User: The target is a MarR family transcriptional regulator from Streptomyces.

Target sequence: MDFRITAGEEQLLFVIVAHLDSGSAPTVEELSAEAGHDAHPDVASLRDKGWVLIDRQNTVIALSPMAVQAVRNLRFGQRVGA

Starting binder: SVETIVDRLIQRVVDAFKKNPGMTLEELEGEADDLIDEAKRIAEENPGLSVKDVVNIMQDAAREAAKKAKEKGEDASIRSLLNVLIALLQQYLQ

The predicted pose of the binder on its target:
């Protein structure tokens, strides 16, 4: 796993996790539409850095186990109260 | 204070990464193990705190450090490292 990700790649991870948590694996085309720009370079970079898994249909099917935990812990730490 | 000691320990991990930006997950696991060893020492020196309480304080310090790094415009790699460190510490808590 390479920790040298960009701010844009980080934001894409949050979007991907939101999709996966809803039970729907996003395609790169869907991520691009949501972002308002081509997401293919960022998704490919995240795959090469060991953060995401992509199938033959350009669908982001999972985050790596550590990436899942890192993103979920950040969301948990941002909760106010309770 | 415990919070001051913990903040310094978290900053040492950030500083180690800045000196070794190619730091591997195995190397960060070593840093997490060292933090857990320090948490045991802090708990021994502070009878009102469990080891798990100190590890929770370390996670809070790492979250705050990631927030401050973002506010200061530091590279996203700093907060990505700290988020993974938080996850490694969470494995100890389980």
């Amino acid at each position: 796993m390479d920790f040298r990700i960009t701010a844009g790649e980080e934001q894409l991870l949050f979007v991907i996790v939101a999709h996966l948590d809803s039970g729907s694996a996003p395609t790169v085309e869907e991520l691009s539409a949501e972002a308002g720009h081509d997401a293919h370079p960022d998704v490919a970079s995240l795959r090469d850095k060991g953060w995401v898994l992509i199938d033959r249909q350009n669908t982001v099917i999972a985050l790596s186990p550590m990436a899942v935990q890192a993103v979920r812990n950040l969301r948990f730490g941002q909760r106010v109260g309770a | 204070s415990v919070e001051t000691i913990v903040d310094r320990l978290i900053q040492r991990v950030v500083d180690a990464f800045k000196k070794n930006p190619g730091m591997t997950l195995e190397e960060l696991e070593g840093e997490a193990d060292d933090l857990i060893d320090e948490a045991k020492r802090i708990a021994e020196e502070n009878p009102g705190l469990s080891v798990k309480d100190v590890v929770n304080i370390m996670q809070d310090a790492a979250r705050e450090a990631a927030k401050k790094a973002k506010e200061k415009g530091e590279d996203a790699s700093i907060r990505s490292l700290l988020n993974v460190l938080i996850a490694l510490l969470q494995q100890y808590l389980q």

Reply: Every structure and binding outcome here comes from computed predictions, with nothing measured.

User: What does Ile86Ser+Leu88Phe do to the binder?

Reply: In helix 4, Ile86 rests against target Asn73 and Leu88 against target Met66. The mutant is a poorer predicted binder than the starting sequence and has no reliable pose. Serine may offer too little surface, or phenylalanine too much bulk.

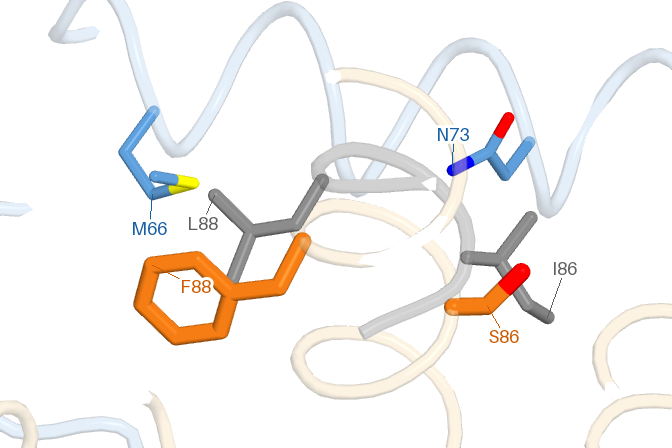
Ile86Ser+Leu88Phe near target Met66 and Asn73, with old side chains in gray, new ones in orange and target residues in blue. Dashes in these pictures mark polar contacts in a single prediction; some don't hold up in repeat predictions, and the text doesn't count them.

User: And Ala87Asn, between those positions?

Reply: Ala87 touches target Gln69. With asparagine, the design is expected to be a weaker binder. Its placement is uncertain, but a larger, polar side chain may fit badly this close to the target helix.

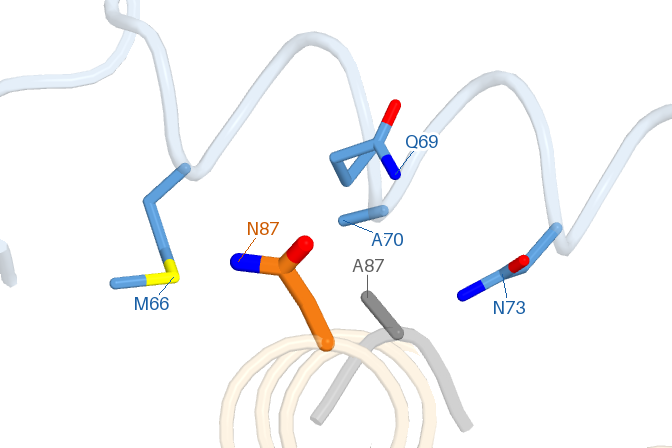
Ala87Asn beside target Met66, Gln69, Ala70 and Asn73.

User: How does Pro21Gln+Ala76Asn fare?

Reply: Loop residue Pro21 grazes target Arg4, while Ala76 in helix 4 lies against target Thr6 and Ala7. The pair gives a poorer predicted binder with no dependable pose. A loosened loop or crowding at position 76 could be responsible.

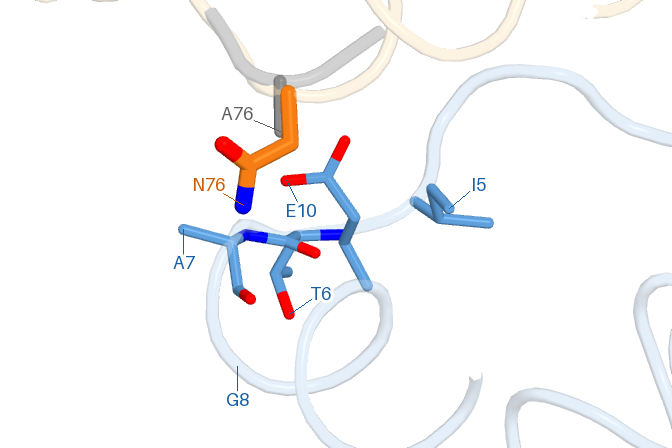
Ala76Asn, laid onto the parent sequence's pose, near target Thr6, Ala7 and Glu10.

User: What about Gly22Glu+Asn83Leu?

Reply: Gly22, in the same loop, brushes target Arg4, and Asn83 in helix 4 meets target Ala70 and Leu74. This mutant is expected to be a weaker binder, and it cannot be placed confidently. Leucine may not fit despite its nonpolar neighbours, or the loop may need glycine's flexibility.

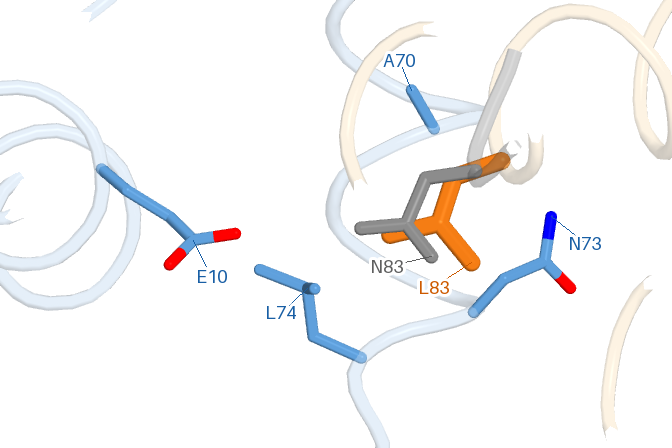
Asn83Leu among target Glu10, Ala70, Asn73 and Leu74.

User: What happens with Ser80Met+Leu81Met in helix 4?

Reply: Ser80 hydrogen-bonds to the backbone of target Phe3 and touches target Ile5 and Trp51, while Leu81 leans on that same phenylalanine. The mutant is a better predicted binder and becomes the parent sequence. Met80 gives up the hydrogen bond but reaches target Glu10 and Leu74 as well as Ile5 and Trp51. Met81 stays against target Phe3, and binder Ala76 leaves target Thr6. The long, flexible Met80 probably fills a largely nonpolar pocket, though neither edit is tested alone.

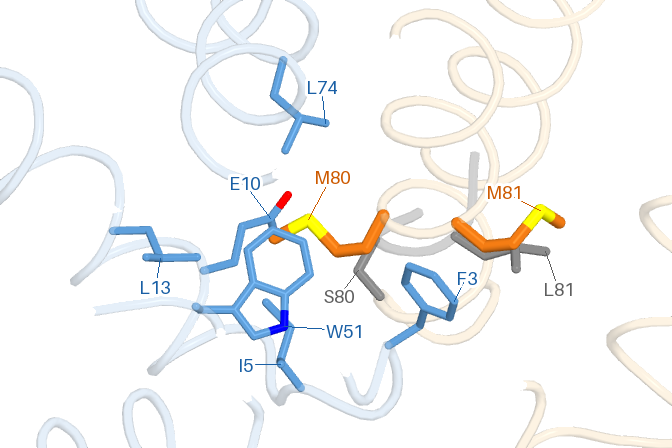
Ser80Met+Leu81Met with target Phe3, Ile5, Glu10, Leu13, Trp51 and Leu74.

User: What does Phe17Leu do?

Reply: Phe17, in helix 1, sits against target Phe3. Leucine makes this a poorer predicted binder, without a trustworthy pose. It is still hydrophobic, which suggests that the aromatic ring's reach or shape matters.

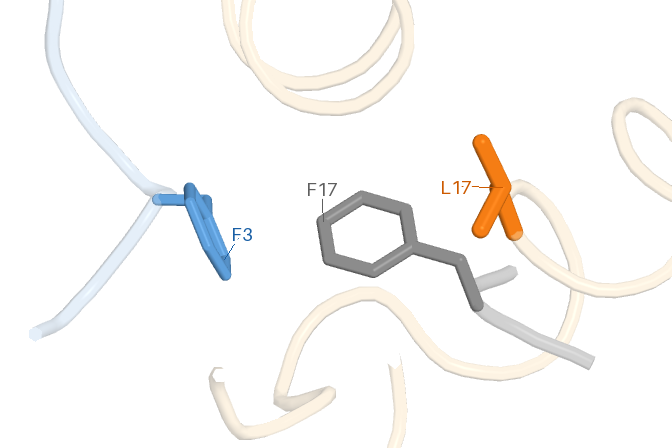
Phe17Leu next to target Phe3.

User: And Met80Leu?

Reply: Met80 spans target Ile5, Glu10, Trp51 and Leu74. The leucine version is expected to be a weaker binder. Its contacts are uncertain, but a shorter, branched side chain may be unable to follow methionine's path into the pocket.

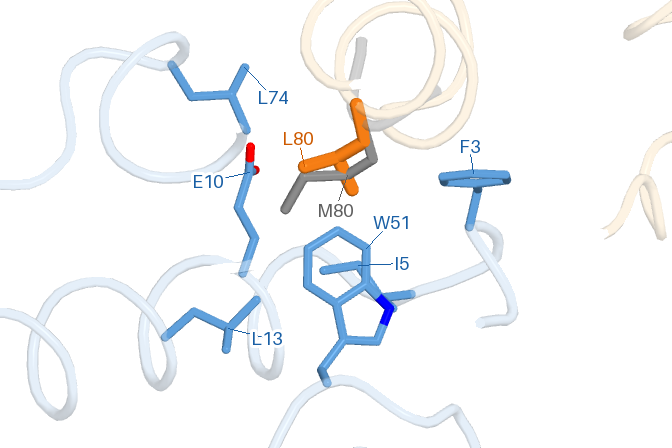
Met80Leu among target Ile5, Glu10, Trp51 and Leu74.

User: How about Met23Tyr?

Reply: This loop methionine only skims target Met1 and Phe3. The result is a poorer predicted binder with no settled pose. Such light contacts do not explain the loss, though a rigid ring might disturb the loop.

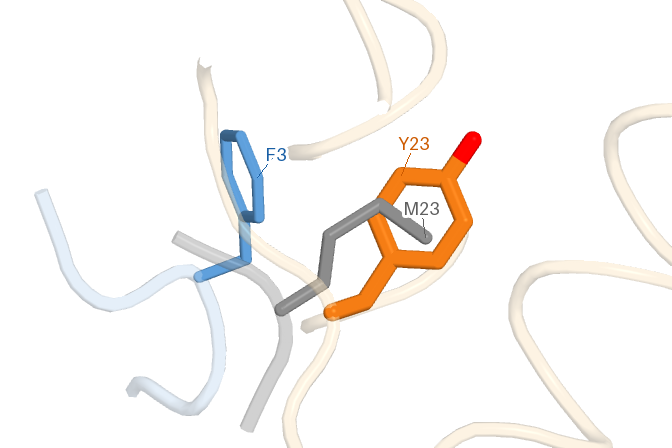
Met23Tyr near target Phe3.

User: What comes of Arg63Trp+Met80His?

Reply: Arg63 in helix 3 just reaches target Phe76, and Met80 sits among target Ile5, Glu10, Trp51 and Leu74. The mutant is expected to be a weaker binder, and its position on the target is unresolved. A polar, rigid histidine plausibly suits the pocket less than methionine, but the tryptophan may also contribute.

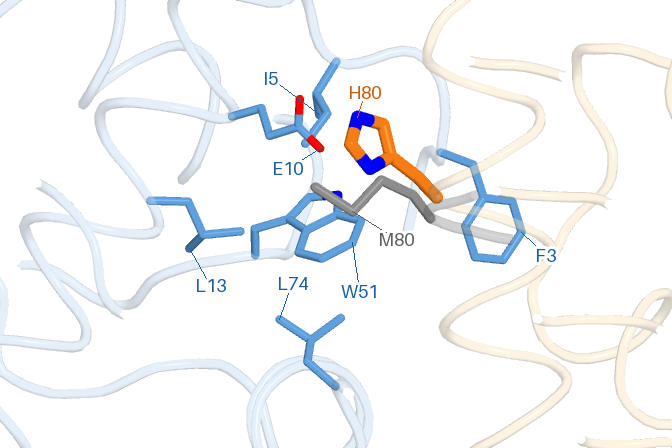
Met80His facing target Ile5, Glu10, Trp51 and Leu74.

User: What about Pro21Lys by itself?

Reply: In the parent sequence, Pro21 now lies against target Arg4. Lysine yields a far poorer predicted binder that lacks a reliable pose. Proline may hold the loop in shape, which would also fit the earlier mutant containing Pro21Gln, and lysine could additionally repel the arginine.

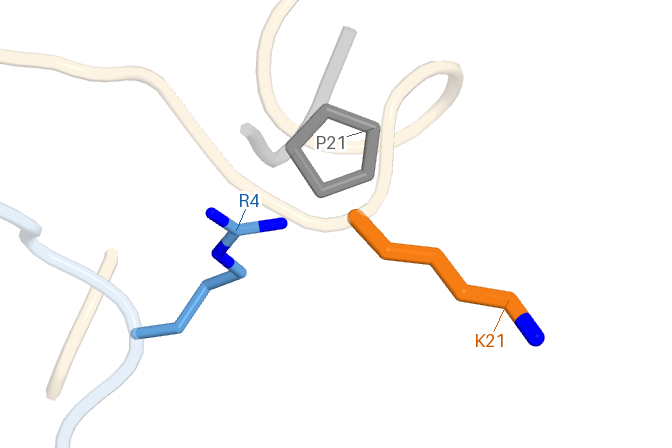
Pro21Lys beside target Arg4.

User: And Lys70Ser+Asn83Asp?

Reply: Binder Lys70, in helix 3, has no steady partner on the target. Asn83 touches target Ala70, Asn73 and Leu74, with a backbone hydrogen bond to Asn73. This mutant is expected to be a much weaker binder, and no convincing pose emerges. Burying a negative charge beside nonpolar residues is a likely cost, although the serine's share is unknown.

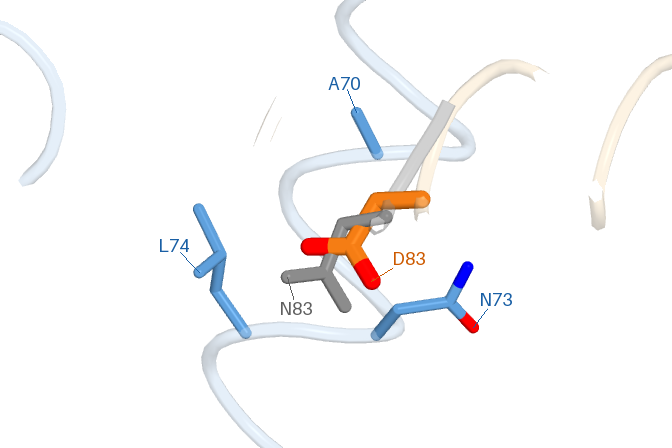
Asn83Asp near target Ala70, Asn73 and Leu74.

User: What does Asn83Gly do?

Reply: It removes the side chain lying against target Ala70, Asn73 and Leu74. The mutant is a far better predicted binder and takes over as the parent sequence. Gly83 keeps the backbone hydrogen bond to target Asn73. Binder Ala66 and Lys67 now meet target Phe76, and binder Ala76 meets target Glu10, while Ala87 eases off target Gln69. Glycine usually destabilizes a helix, but here the cleared space probably lets the binder settle closer and brings helix 3 into play.

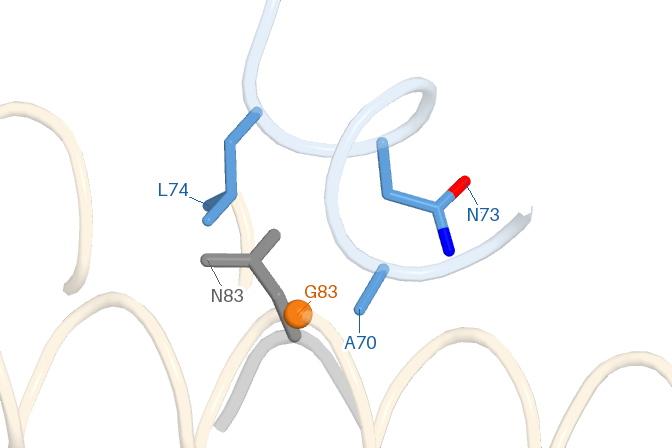
Asn83Gly opposite target Ala70, Asn73 and Leu74.

User: How does Arg79Gly+Met81Tyr compare?

Reply: In helix 4, Arg79 forms a salt bridge with target Glu10, and Met81 contacts target Phe3. Together the edits make a poorer predicted binder. Gly79 only grazes target Leu74 and Tyr81 hardly meets target Phe3, although binder Leu25 now rests on that ring. Losing the salt bridge is a plausible cause, alongside looser packing at position 81.

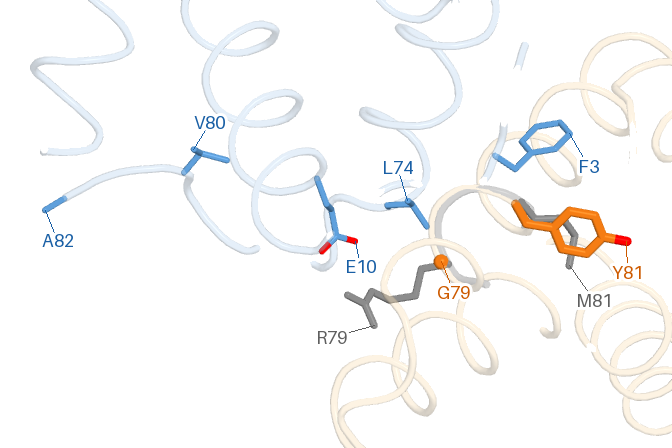
Arg79Gly+Met81Tyr with target Phe3, Glu10 and Leu74.

User: What about Lys72Arg?

Reply: Lys72, in helix 3, makes no lasting contact with the target. Predicted binding is about the same, so the parent sequence stays. Arginine finds no partner either, and binder Ala66 loses its contact with target Phe76. Keeping the charge at a site away from the interface probably changes little.

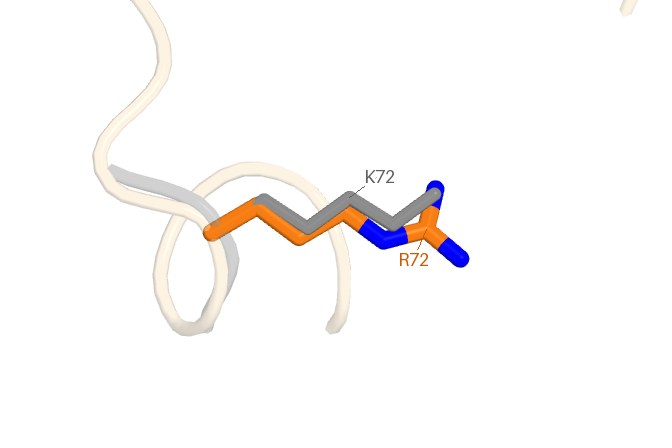
Lys72Arg, with no target residue close enough to draw.

User: And Met23Glu+Ala87Leu?

Reply: Met23 brushes target Phe3, and Ala87 lightly touches target Met66, Gln69 and Asn73. The mutant is expected to be a much weaker binder and cannot be placed with confidence. Taken with Ala87Asn, this hints that position 87 has little room, though a new charge in the loop may hurt too.

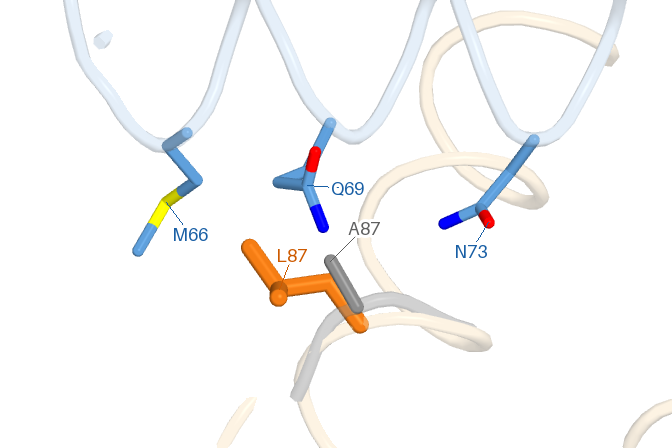
Ala87Leu beside target Met66, Gln69 and Asn73.

User: What happens with Leu25Ala+Gly83Ala?

Reply: Leu25 in helix 2 skims target Met1 and Phe3, while Gly83 has its backbone hydrogen bond to target Asn73. This is a poorer predicted binder. Ala25 keeps the same faint contacts, and Ala83 retains the bond while touching target Ala70 and Leu74. Binder Arg79 gains packing against target Glu10 as Ala76 loses it, and binder Ala66 and Lys67 both leave target Phe76. The contacts gained with glycine thus disappear, suggesting that even a methyl group props the proteins apart, though Leu25Ala may play a part.

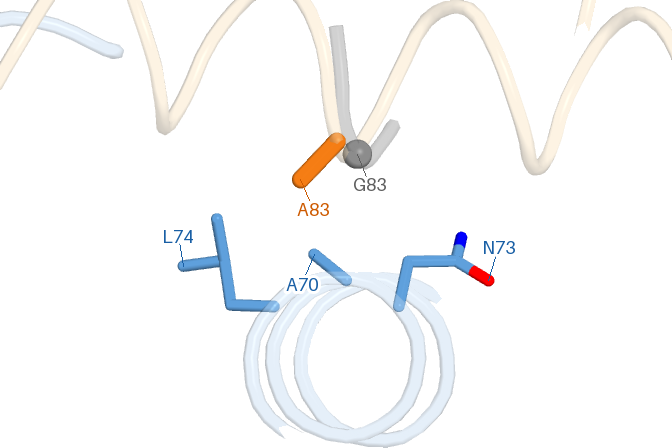
Gly83Ala opposite target Ala70, Asn73 and Leu74.

User: How about Ile86Met?

Reply: Ile86 lies against target Asn73. With methionine, the design is expected to be a stronger binder, and it becomes the parent sequence. Met86 keeps that contact, and binder Gln90 gains a hydrogen bond to the same asparagine. An unbranched side chain may give these polar groups room to align while still providing surface that serine would lack.

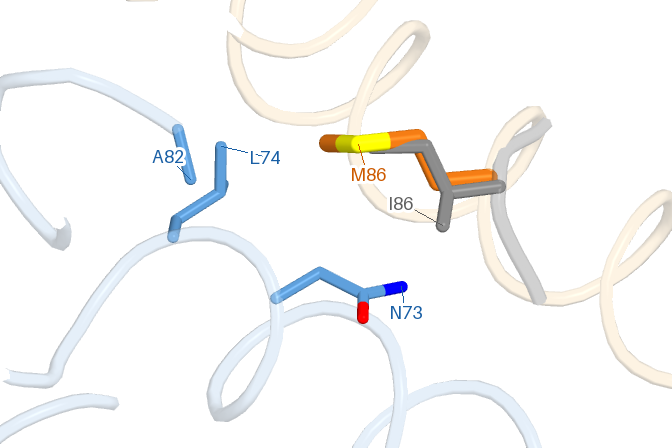
Ile86Met near target Asn73, Leu74 and Ala82.

User: What does Glu3Tyr+Gln59Ile do?

Reply: Neither binder Glu3 in helix 1 nor Gln59 in helix 3 touches the target consistently. The mutant is a better predicted binder, so both edits join the parent sequence. The new residues also lack steady target contacts, while binder Lys70 shifts from target Val80 to Phe76. Direct contacts do not explain the gain, which might come from an effect on the binder's own fold.

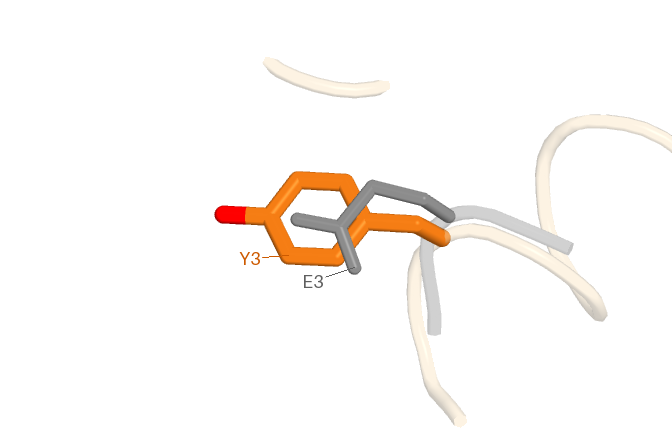
Glu3Tyr, with no target residue near enough to show.

User: And Met81Arg?

Reply: Met81 by now only brushes target Phe3. The mutant is a comparable predicted binder, and the edit is not kept. Arg81 and binder Leu25 rest on target Phe3, binder Ser77 hydrogen-bonds to its backbone, and binder Arg63 meets target Phe76. Meanwhile, binder Phe17, Val84 and Gln90 lose their packing against target Phe3, Trp51 and Gln69, respectively. The gains and losses appear to cancel.

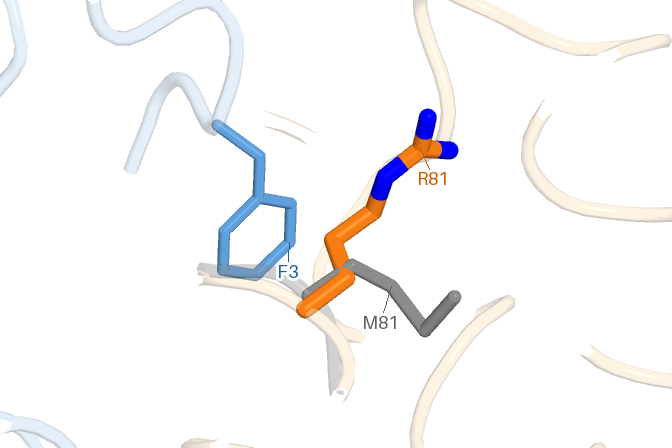
Met81Arg next to target Phe3.

User: Which design is best overall?

Reply: It carries Glu3Tyr+Gln59Ile+Ser80Met+Leu81Met+Asn83Gly+Ile86Met. It is expected to be a far stronger binder than the starting sequence, and its interface is predicted with confidence.

Final binder: SVYTIVDRLIQRVVDAFKKNPGMTLEELEGEADDLIDEAKRIAEENPGLSVKDVVNIMIDAAREAAKKAKEKGEDASIRMMLGVLMALLQQYLQ

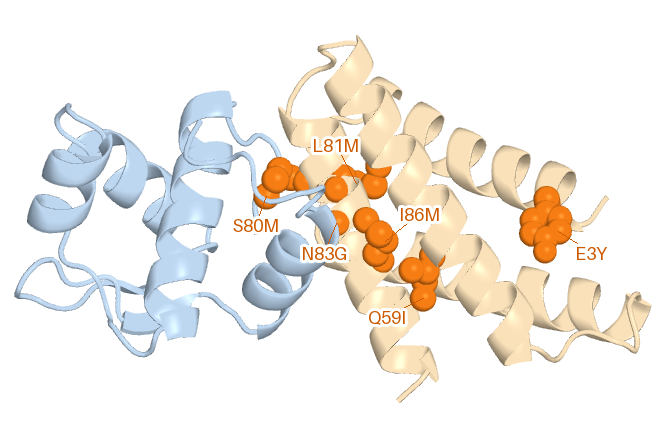
The final complex, with the target in pale blue, the binder in pale orange and side chains that differ from the start as orange spheres.

User: What does this target want from a binder?

Reply: The predictions favor an interface carried by helix 4, combining long side chains where there is a pocket with very small ones where the proteins come close. Flexible Met80 reaches among target Ile5, Glu10, Trp51 and Leu74, and positively charged Arg79 pairs with target Glu10. Glycine is favored at position 83 and alanine at 87. Nonpolar Val84 and Leu88 cover target Met66, with Val84 also touching target Phe3 and Trp51. Unbranched Met86 rests on target Asn73, and polar Gln90 hydrogen-bonds to target Gln69 and Asn73.

Around that helix, the binder's aromatic Phe17 and nonpolar Leu28 hold target Phe3, while its Lys67 and Lys70 lie against target Phe76. Position 81 accepts either methionine or arginine.

The predictions disfavor leucine at binder positions 17 and 80, asparagine at 87, and the loop edits Pro21Lys and Met23Tyr. With less certainty, because the evidence comes from paired edits, they also argue against losing the Arg79 salt bridge, placing histidine at 80, or adding bulk or negative charge at 83.